Student: The target is the single-stranded DNA-binding protein from Campylobacter.

Target sequence: MFNQIQVIGHLTKDVELRYLPSGTVVAKSSIASNHKTRANDGSIHEETCFLDFSIFGRMAEIANQYLSKGSKVLVVGRLVQNNWTDSNGNNRTNYFIRVDSIKFLDPKQEPKEEVAQATQKKPEAPKVAQTATKNTTSVNQINDDEVEDLPF

Starting minibinder sequence: SSPIFREFKRRFLELAKEYDMQTLYDEGVKLMLELLRKNGVKVSDDAWDDFVEDAWTLLTYYSELGDKREFIRDFIKIAERLVKLVQ

The two are predicted to dock like this:
């Protein structure tokens, strides 16, 4: 079966970094994508689609370093449905993108430093600052299978 | 450890014998809510939402890998964290 979604948009909030009990890193945020429609009366209407996304592993660390609220990105991944019961017993449904690749579409950004260890999860490993002197030939696109960013 | 957590773990492991990860996620969340309510333990919306989000994240991650045992292990860990937080 085929399931792929591609969205260009802007982050609605800063990246939230979480850790699974195994230590695996997850980055979470949401993307807003605008679409303009011409109405029958000739006016322009804008519609905004909001969609949560999750990124795992090394790509999550890189997204957290470079992205913030308002960052423009292309996300490519699978559309995933969550059905769950809230604290009141009501059934809820939400849709997420599980990200396979992400491309940063803003012009040059400095990576953010040392965000994650203050979250409620108490992760153990400290985040390492990106130290490479930039030979920046294609830095704006980061795919999971192309990233070799180990700081040690 | 908490009687709520011990009962959760016992019943969740029984469910795990019969169900796939998707169903374990669904039933595990319902089971935790049932046990908290049955024992008169109030949980804030924030604490509950965090628990469910972590459980969903486990499902999303481990379903891709097919690692049911790791899913079960980690689900039990986040359930224990929730029980400790609310008691």
């Amino acid at each position: 079966m085929f399931n792929q979604i591609q969205v260009i948009g802007h982050l609605t909030k800063d990246v939230e970094l979480r850790y699974l009990p195994s230590g695996t890193v997850v980055a979470k945020s949401s993307i807003a994508s605008n679409h303009k429609t011409r109405a029958n009366d000739g006016s322009i209407h804008e519609e905004t689609c909001f969609l949560d996304f999750s990124i795992f592993g090394r790509m999550a660390e890189i997204a957290n370093q470079y992205l913030s609220k308002g960052s423009k990105v292309l996300v490519v991944g699978r559309l995933v449905q969550n059905n769950w019961t809230d604290s009141n017993g009501n059934n809820r449904t939400n849709y997420f993108i599980r990200v396979d690749s992400i491309k940063f579409l803003d012009p040059k950004q400095e990576p953010k430093e040392e965000v994650a260890q203050a979250t409620q999860k108490k992760p153990e490993a400290p985040k390492v600052a990106q130290t490479a002197t930039k030979n920046t030939t294609s830095v704006n696109q980061i795919n999971d299978d192309e990233v070799e960013d180990l700081p040690f | 450890s908490s009687p709520i957590f011990r009962e959760f773990k016992r019943r969740f492991l029984e469910l795990a014998k019969e169900y796939d990860m998707q169903t374990l996620y669904d039933e595990g969340v319902k089971l935790m809510l049932e046990l908290l309510r049955k024992n008169g333990v109030k949980v804030s919306d924030d604490a509950w939402d965090d628990f469910v989000e972590d459980a969903w994240t486990l499902l999303t991650y481990y379903s891709e890998l097919g690692d049911k045992r790791e899913f079960i292990r980690d689900f039990i860990k986040i359930a224990e964290r929730l029980v400790k937080l609310v008691q």

Tutor: All structures and binding effects here are computed predictions, not experimental measurements.

Student: Is there any predicted binding penalty from changing the binder's Tyr61 to His?

Tutor: Yes, a large one. In the parent, meaning the best design so far, Tyr61 on helix 3 rests against the target's Leu20, Thr24 and Phe56. With histidine, the binder has no reliable predicted placement. The smaller, more polar ring probably cannot cover this largely hydrophobic patch, and the parent keeps its tyrosine.

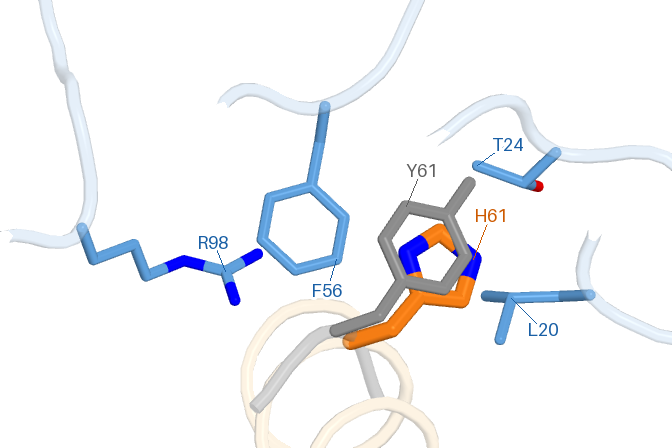
Binder Tyr61 to His, with the old side chain in gray, the new one in orange, and target Leu20, Thr24, Phe56 and Arg98 in blue. Only one of the repeated predictions is pictured each time, with dashes for its possible hydrogen bonds; only those that persist from model to model count as bonds in the text.

Student: Is Ile78 to Met expected to improve recognition of the target?

Tutor: No, predicted recognition worsens sharply. Ile78, on the binder's helix 4, only grazes target Pro21, yet the methionine variant cannot be placed with confidence. So slight a contact does not explain the loss. Perhaps the branched isoleucine supports the binder's own helix packing better than a flexible methionine does.

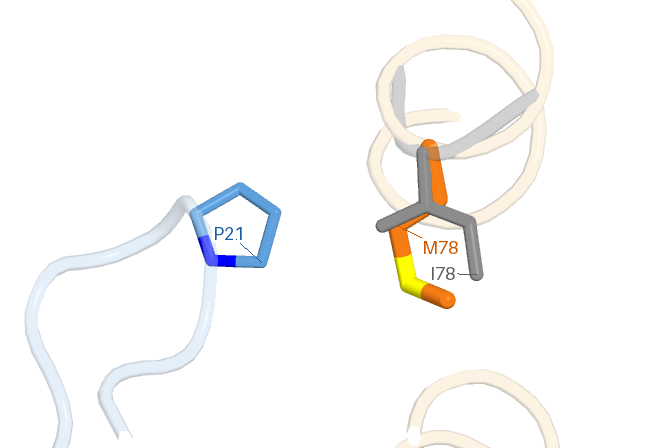
Binder Ile78 to Met near target Pro21, with the variant laid onto the parent's pose.

Student: Does Glu53 to Asp sacrifice predicted binding strength?

Tutor: No, it is roughly preserved. Glu53 on helix 3 forms salt bridges with target Arg18 and Lys28, and the shorter aspartate keeps them. It loses the packing against Lys28 but also avoids a close approach to the target's like-charged Glu16. The binder shifts, bringing its Arg69 and Ile72 to target Phe152 and its Ile76 to target Val147. With no net gain, Glu53 stays.

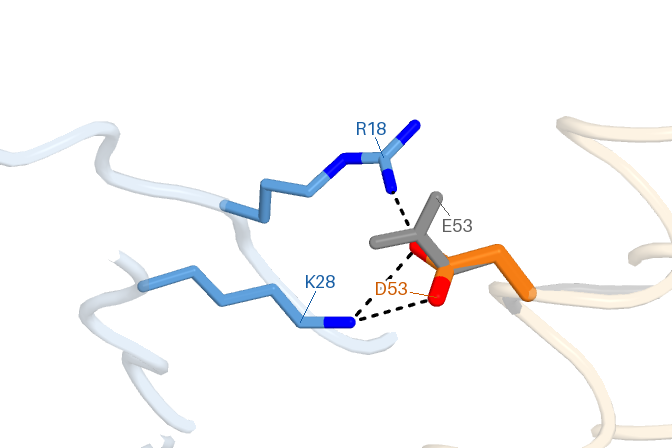
Binder Glu53 to Asp beside target Arg18 and Lys28, with the parent laid onto the new pose.

Student: Summarise the binding consequence of the Trp56 to Gln variant.

Tutor: Reduced binding is predicted. Trp56 on helix 3 lies against a target strand at Val80, Gln81 and Asn82, whereas the glutamine variant has no dependable bound arrangement. Glutamine can form hydrogen bonds, but it lacks the flat aromatic face that this surface seems to favor.

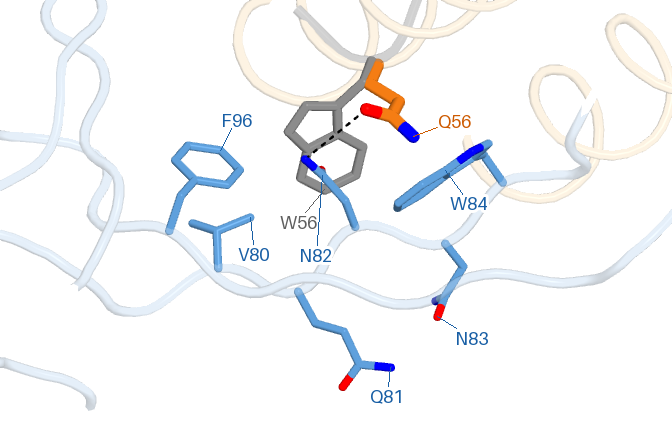
Binder Trp56 to Gln, with target Val80 through Trp84 and Phe96.

Student: Any binding penalty from Lys77 to Val?

Tutor: None; the prediction is a bonus. Both side chains sit against target Pro21 from helix 4, so the contact partner is unchanged. A compact, nonpolar valine may suit the proline ring better than a long, charged lysine. This variant becomes the parent.

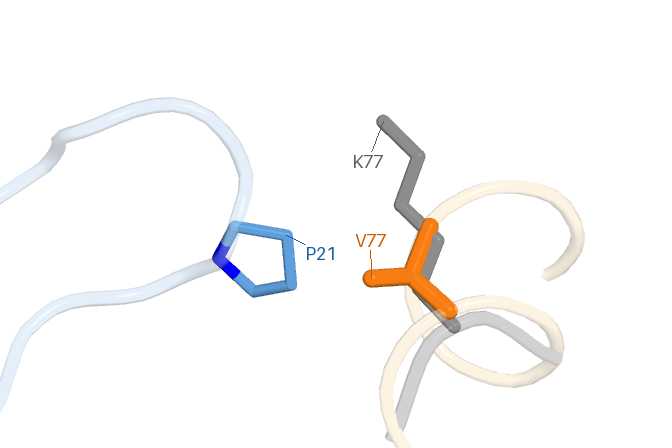
Binder Lys77 to Val beside target Pro21.

Student: Does Trp48 to Arg confer improved recognition of the target?

Tutor: No, modelled recognition is far worse. Trp48 on helix 3 packs against target Asp86 and Ser87, where a strand runs into a loop. With arginine, no convincing complex emerges. A positive charge near Asp86 might look attractive, but the broad, rigid indole ring appears to matter more.

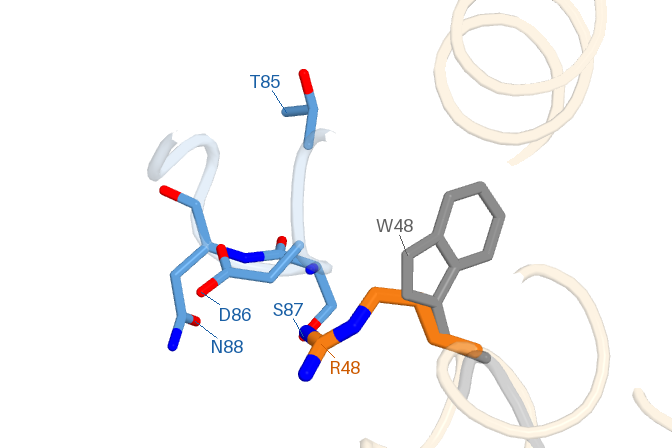
Binder Trp48 to Arg near target Thr85, Asp86, Ser87 and Asn88, with the variant laid onto the parent's pose.

Student: Does Thr57 to Leu sacrifice binding strength?

Tutor: No, predicted strength improves. Thr57 on helix 3 touches target Leu20, Val26 and Phe56 and hydrogen-bonds to Lys28, while leucine keeps only the Val26 contact. The contacts alone therefore do not explain the gain. Leucine is more hydrophobic and favors a helix more than threonine does, and either property could help. Leu57 joins Val77 in the parent.

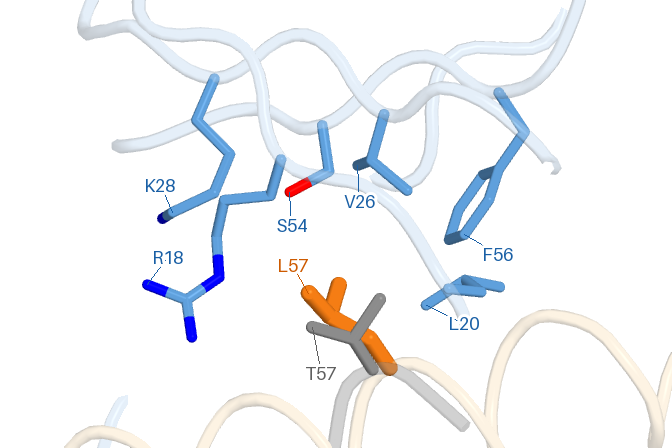
Binder Thr57 to Leu among target residues including Leu20, Val26, Lys28 and Phe56.

Student: Summarise what Arg73 to Glu means for binding.

Tutor: Essentially unaltered binding is expected. Arg73 on helix 4 merely brushes target Ser22, and glutamate makes no lasting contact. There seems to be little here for a charge reversal to disturb, and the edit is not carried forward.

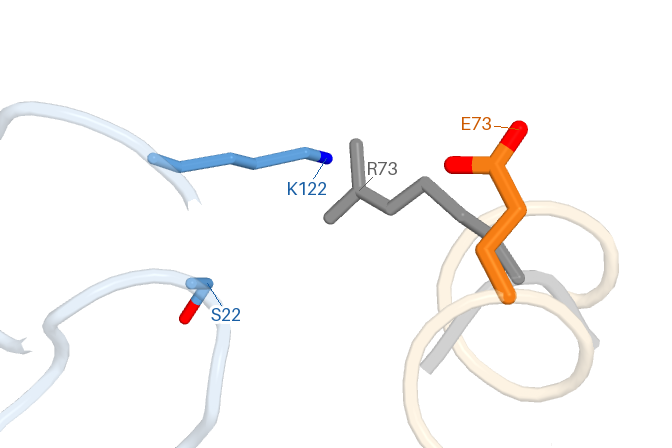
Binder Arg73 to Glu, with target Ser22 and Lys122.

Student: Does Trp56 to His carry any binding penalty?

Tutor: No, it brings a predicted gain and enters the parent. Tryptophan at this stage contacts target Val80, Asn82 and Phe96. Histidine keeps Asn82 and Phe96 but gives up Val80, and the backbone hydrogen bond from binder Thr60 to target Arg98 also disappears.

Since glutamine fares worse than tryptophan here, albeit in an earlier parent, being smaller and more polar is unlikely to be enough. Histidine may succeed by keeping an aromatic ring while fitting more easily beside Asn82.

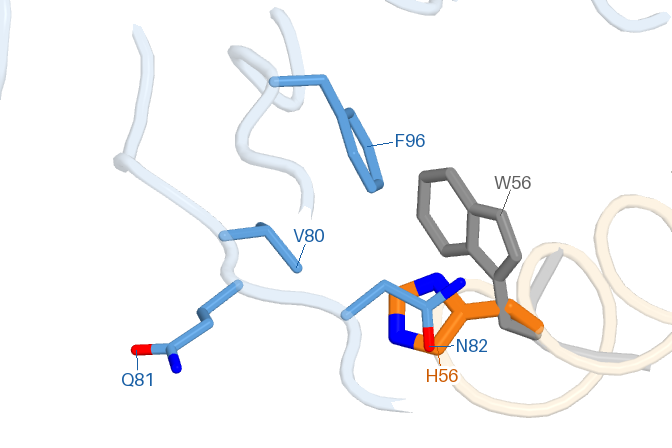
Binder Trp56 to His, with target Val80, Gln81, Asn82 and Phe96.

Student: Does Asp50 to Ala improve recognition of the target?

Tutor: No; computed recognition is about the same. Asp50 on helix 3 forms a salt bridge with target Arg18, which alanine hardly reaches. That bridge may be dispensable because the binder's Glu53 and Asp54 also pair with Arg18. The parent is unchanged.

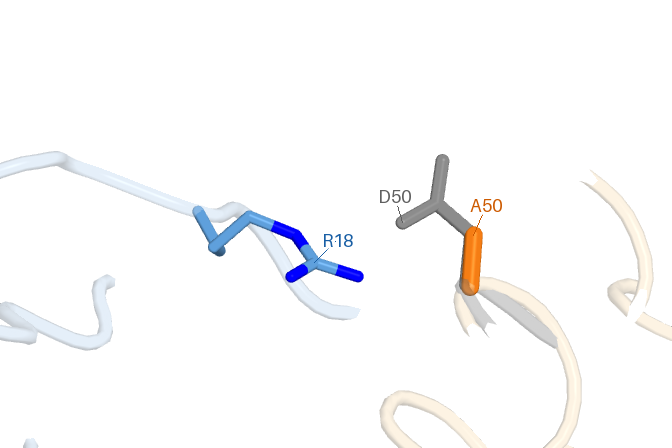
Binder Asp50 to Ala beside target Arg18.

Student: Is binding strength sacrificed with Glu64 to Phe?

Tutor: Yes, predicted strength falls. Glu64 on helix 3 forms salt bridges with target Arg78 and Arg98 and also lies along Arg98. Phenylalanine retains that packing but cannot pair with the charges. A new contact between binder Thr60 and target Phe96 apparently fails to compensate.

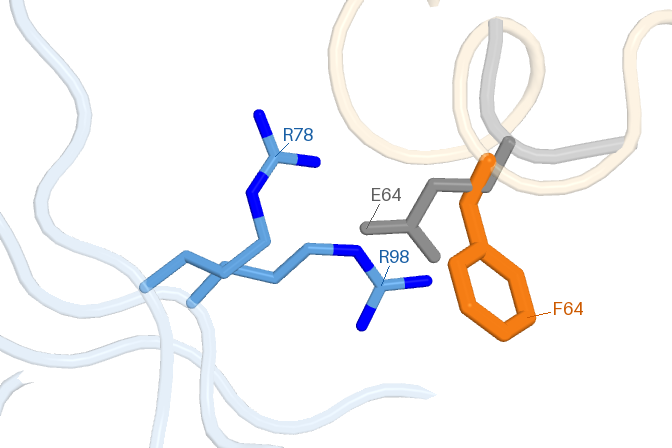
Binder Glu64 to Phe, with target Arg78 and Arg98.

Student: And what is the binding consequence of Glu64 to Tyr?

Tutor: Reduced binding, according to the prediction. Tyrosine also rests on target Arg98 and loses the salt bridges, and its neutral hydroxyl is evidently no substitute for a carboxylate. Together, the aromatic variants suggest that these arginines prefer a negative partner, so Glu64 stays.

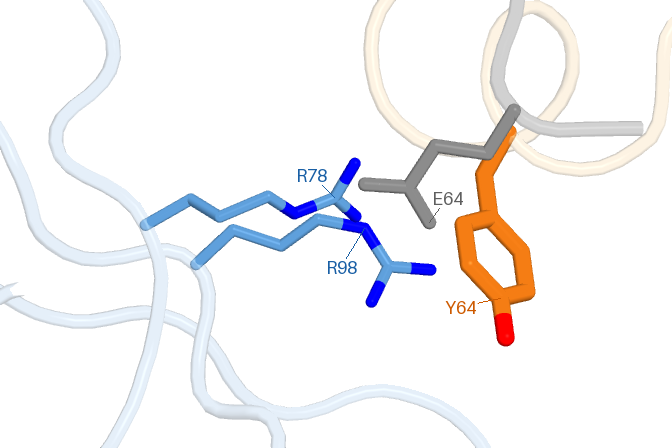
Binder Glu64 to Tyr, with target Arg78 and Arg98.

Student: Any binding penalty from Arg37 to Tyr?

Tutor: None is predicted, and no bonus either. Arg37 on helix 2 hydrogen-bonds to the target backbone at Ser87 and Asn88, while tyrosine finds no consistent partner. Such bonds to a loop may be worth little because water competes for them. The parent keeps arginine.

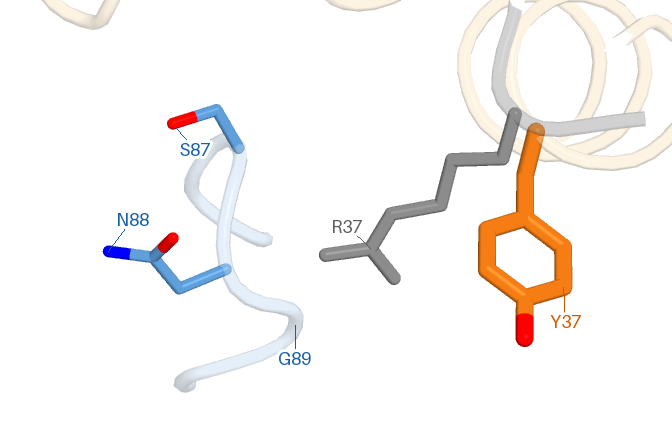
Binder Arg37 to Tyr near target Ser87, Asn88 and Gly89.

Student: Does Asp26 to Gln confer better recognition?

Tutor: No; modelled recognition is essentially unaffected. Either residue on helix 2 only skims target Asn83, which is probably why removing the charge and lengthening the side chain matter so little. Asp26 remains.

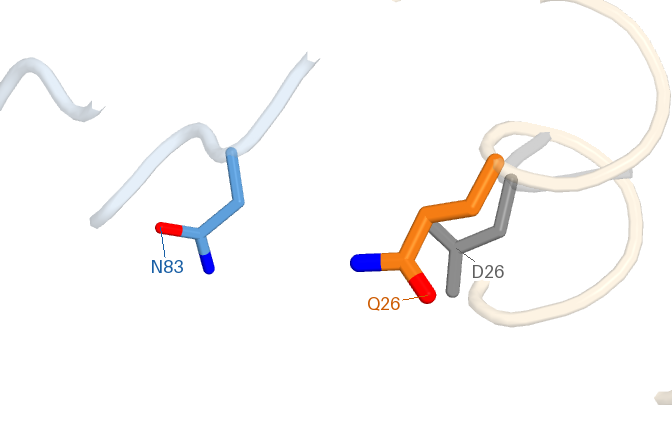
Binder Asp26 to Gln beside target Asn83.

Student: Does Leu58 to Ala cost binding strength?

Tutor: No, predicted strength rises. Leu58 on helix 3 presses against target Leu20, which alanine scarcely reaches. However, the binder shifts: its Tyr62 now packs against Leu20 and hydrogen-bonds to target Ser22, and its Lys9 bonds to the backbone of target Glu146. Removing bulk may let the binder settle into a better overall fit. Ala58 is carried forward.

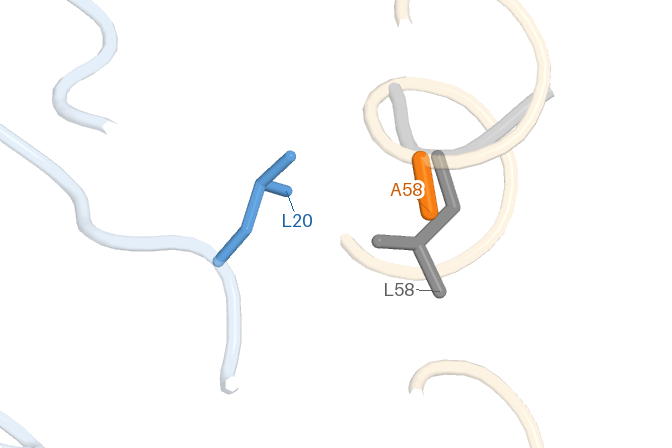
Binder Leu58 to Ala near target Leu20, with the earlier binder laid onto the new pose.

Student: Summarise the binding consequence of the Glu70 to Lys variant.

Tutor: Predicted binding is about unaltered, so the parent stands. Neither residue at this helix 4 position holds a contact with the target. The hydrogen bond from binder Lys9 to target Glu146 is lost without evident cost, which suggests that it is not the main benefit of Ala58.

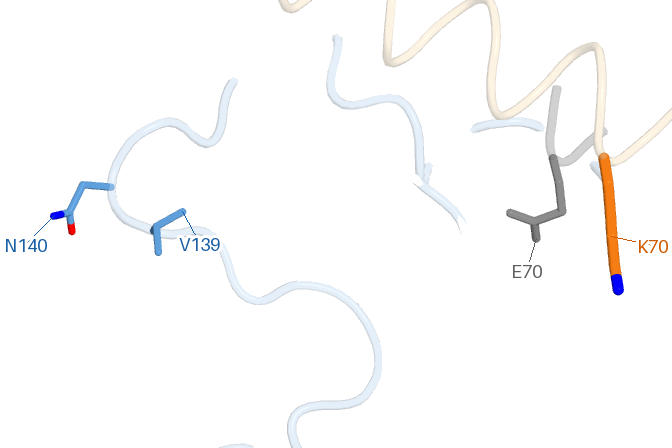
Binder Glu70 to Lys, with target Val139 and Asn140.

Student: Which design comes out best overall?

Tutor: The one combining Lys77 to Val, Thr57 to Leu, Trp56 to His and Leu58 to Ala. Its predicted binding is far better than that of the start, and its interface is modelled with confidence.

Final sequence: SSPIFREFKRRFLELAKEYDMQTLYDEGVKLMLELLRKNGVKVSDDAWDDFVEDAHLALTYYSELGDKREFIRDFIVIAERLVKLVQ

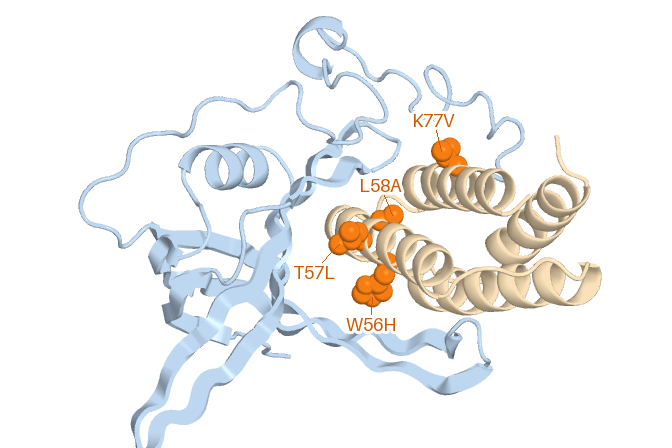
The whole final complex, with the target in pale blue, the binder in pale orange, and the binder's edited His56, Leu57, Ala58 and Val77 side chains as orange spheres.

Student: What does this target want from a binder?

Tutor: The predictions favor an interface carried by helix 3. It presents large aromatics, with Trp48 against target Asp86 and Ser87, and Tyr61 against target Leu20, Thr24 and Phe56. Between them, the preferred binder residues are a compact aromatic histidine at 56, a hydrophobic leucine at 57 and a small alanine at 58, which may make room for Tyr62 to engage.

Acidic side chains meet the target's basic ones: binder Glu64 faces Arg78 and Arg98, and either glutamate or aspartate at 53 serves Arg18 and Lys28. On helix 4, the branched, nonpolar Val77 and Ile78 are favored beside target Pro21.

Binder positions 26, 37, 50, 70 and 73 tolerate the edits tried but gain nothing from them. The predictions argue against histidine at 61, arginine at 48, glutamine at 56 and an aromatic in place of the acid at 64. They also strongly disfavor methionine at 78, however slight that position's starting contact looks.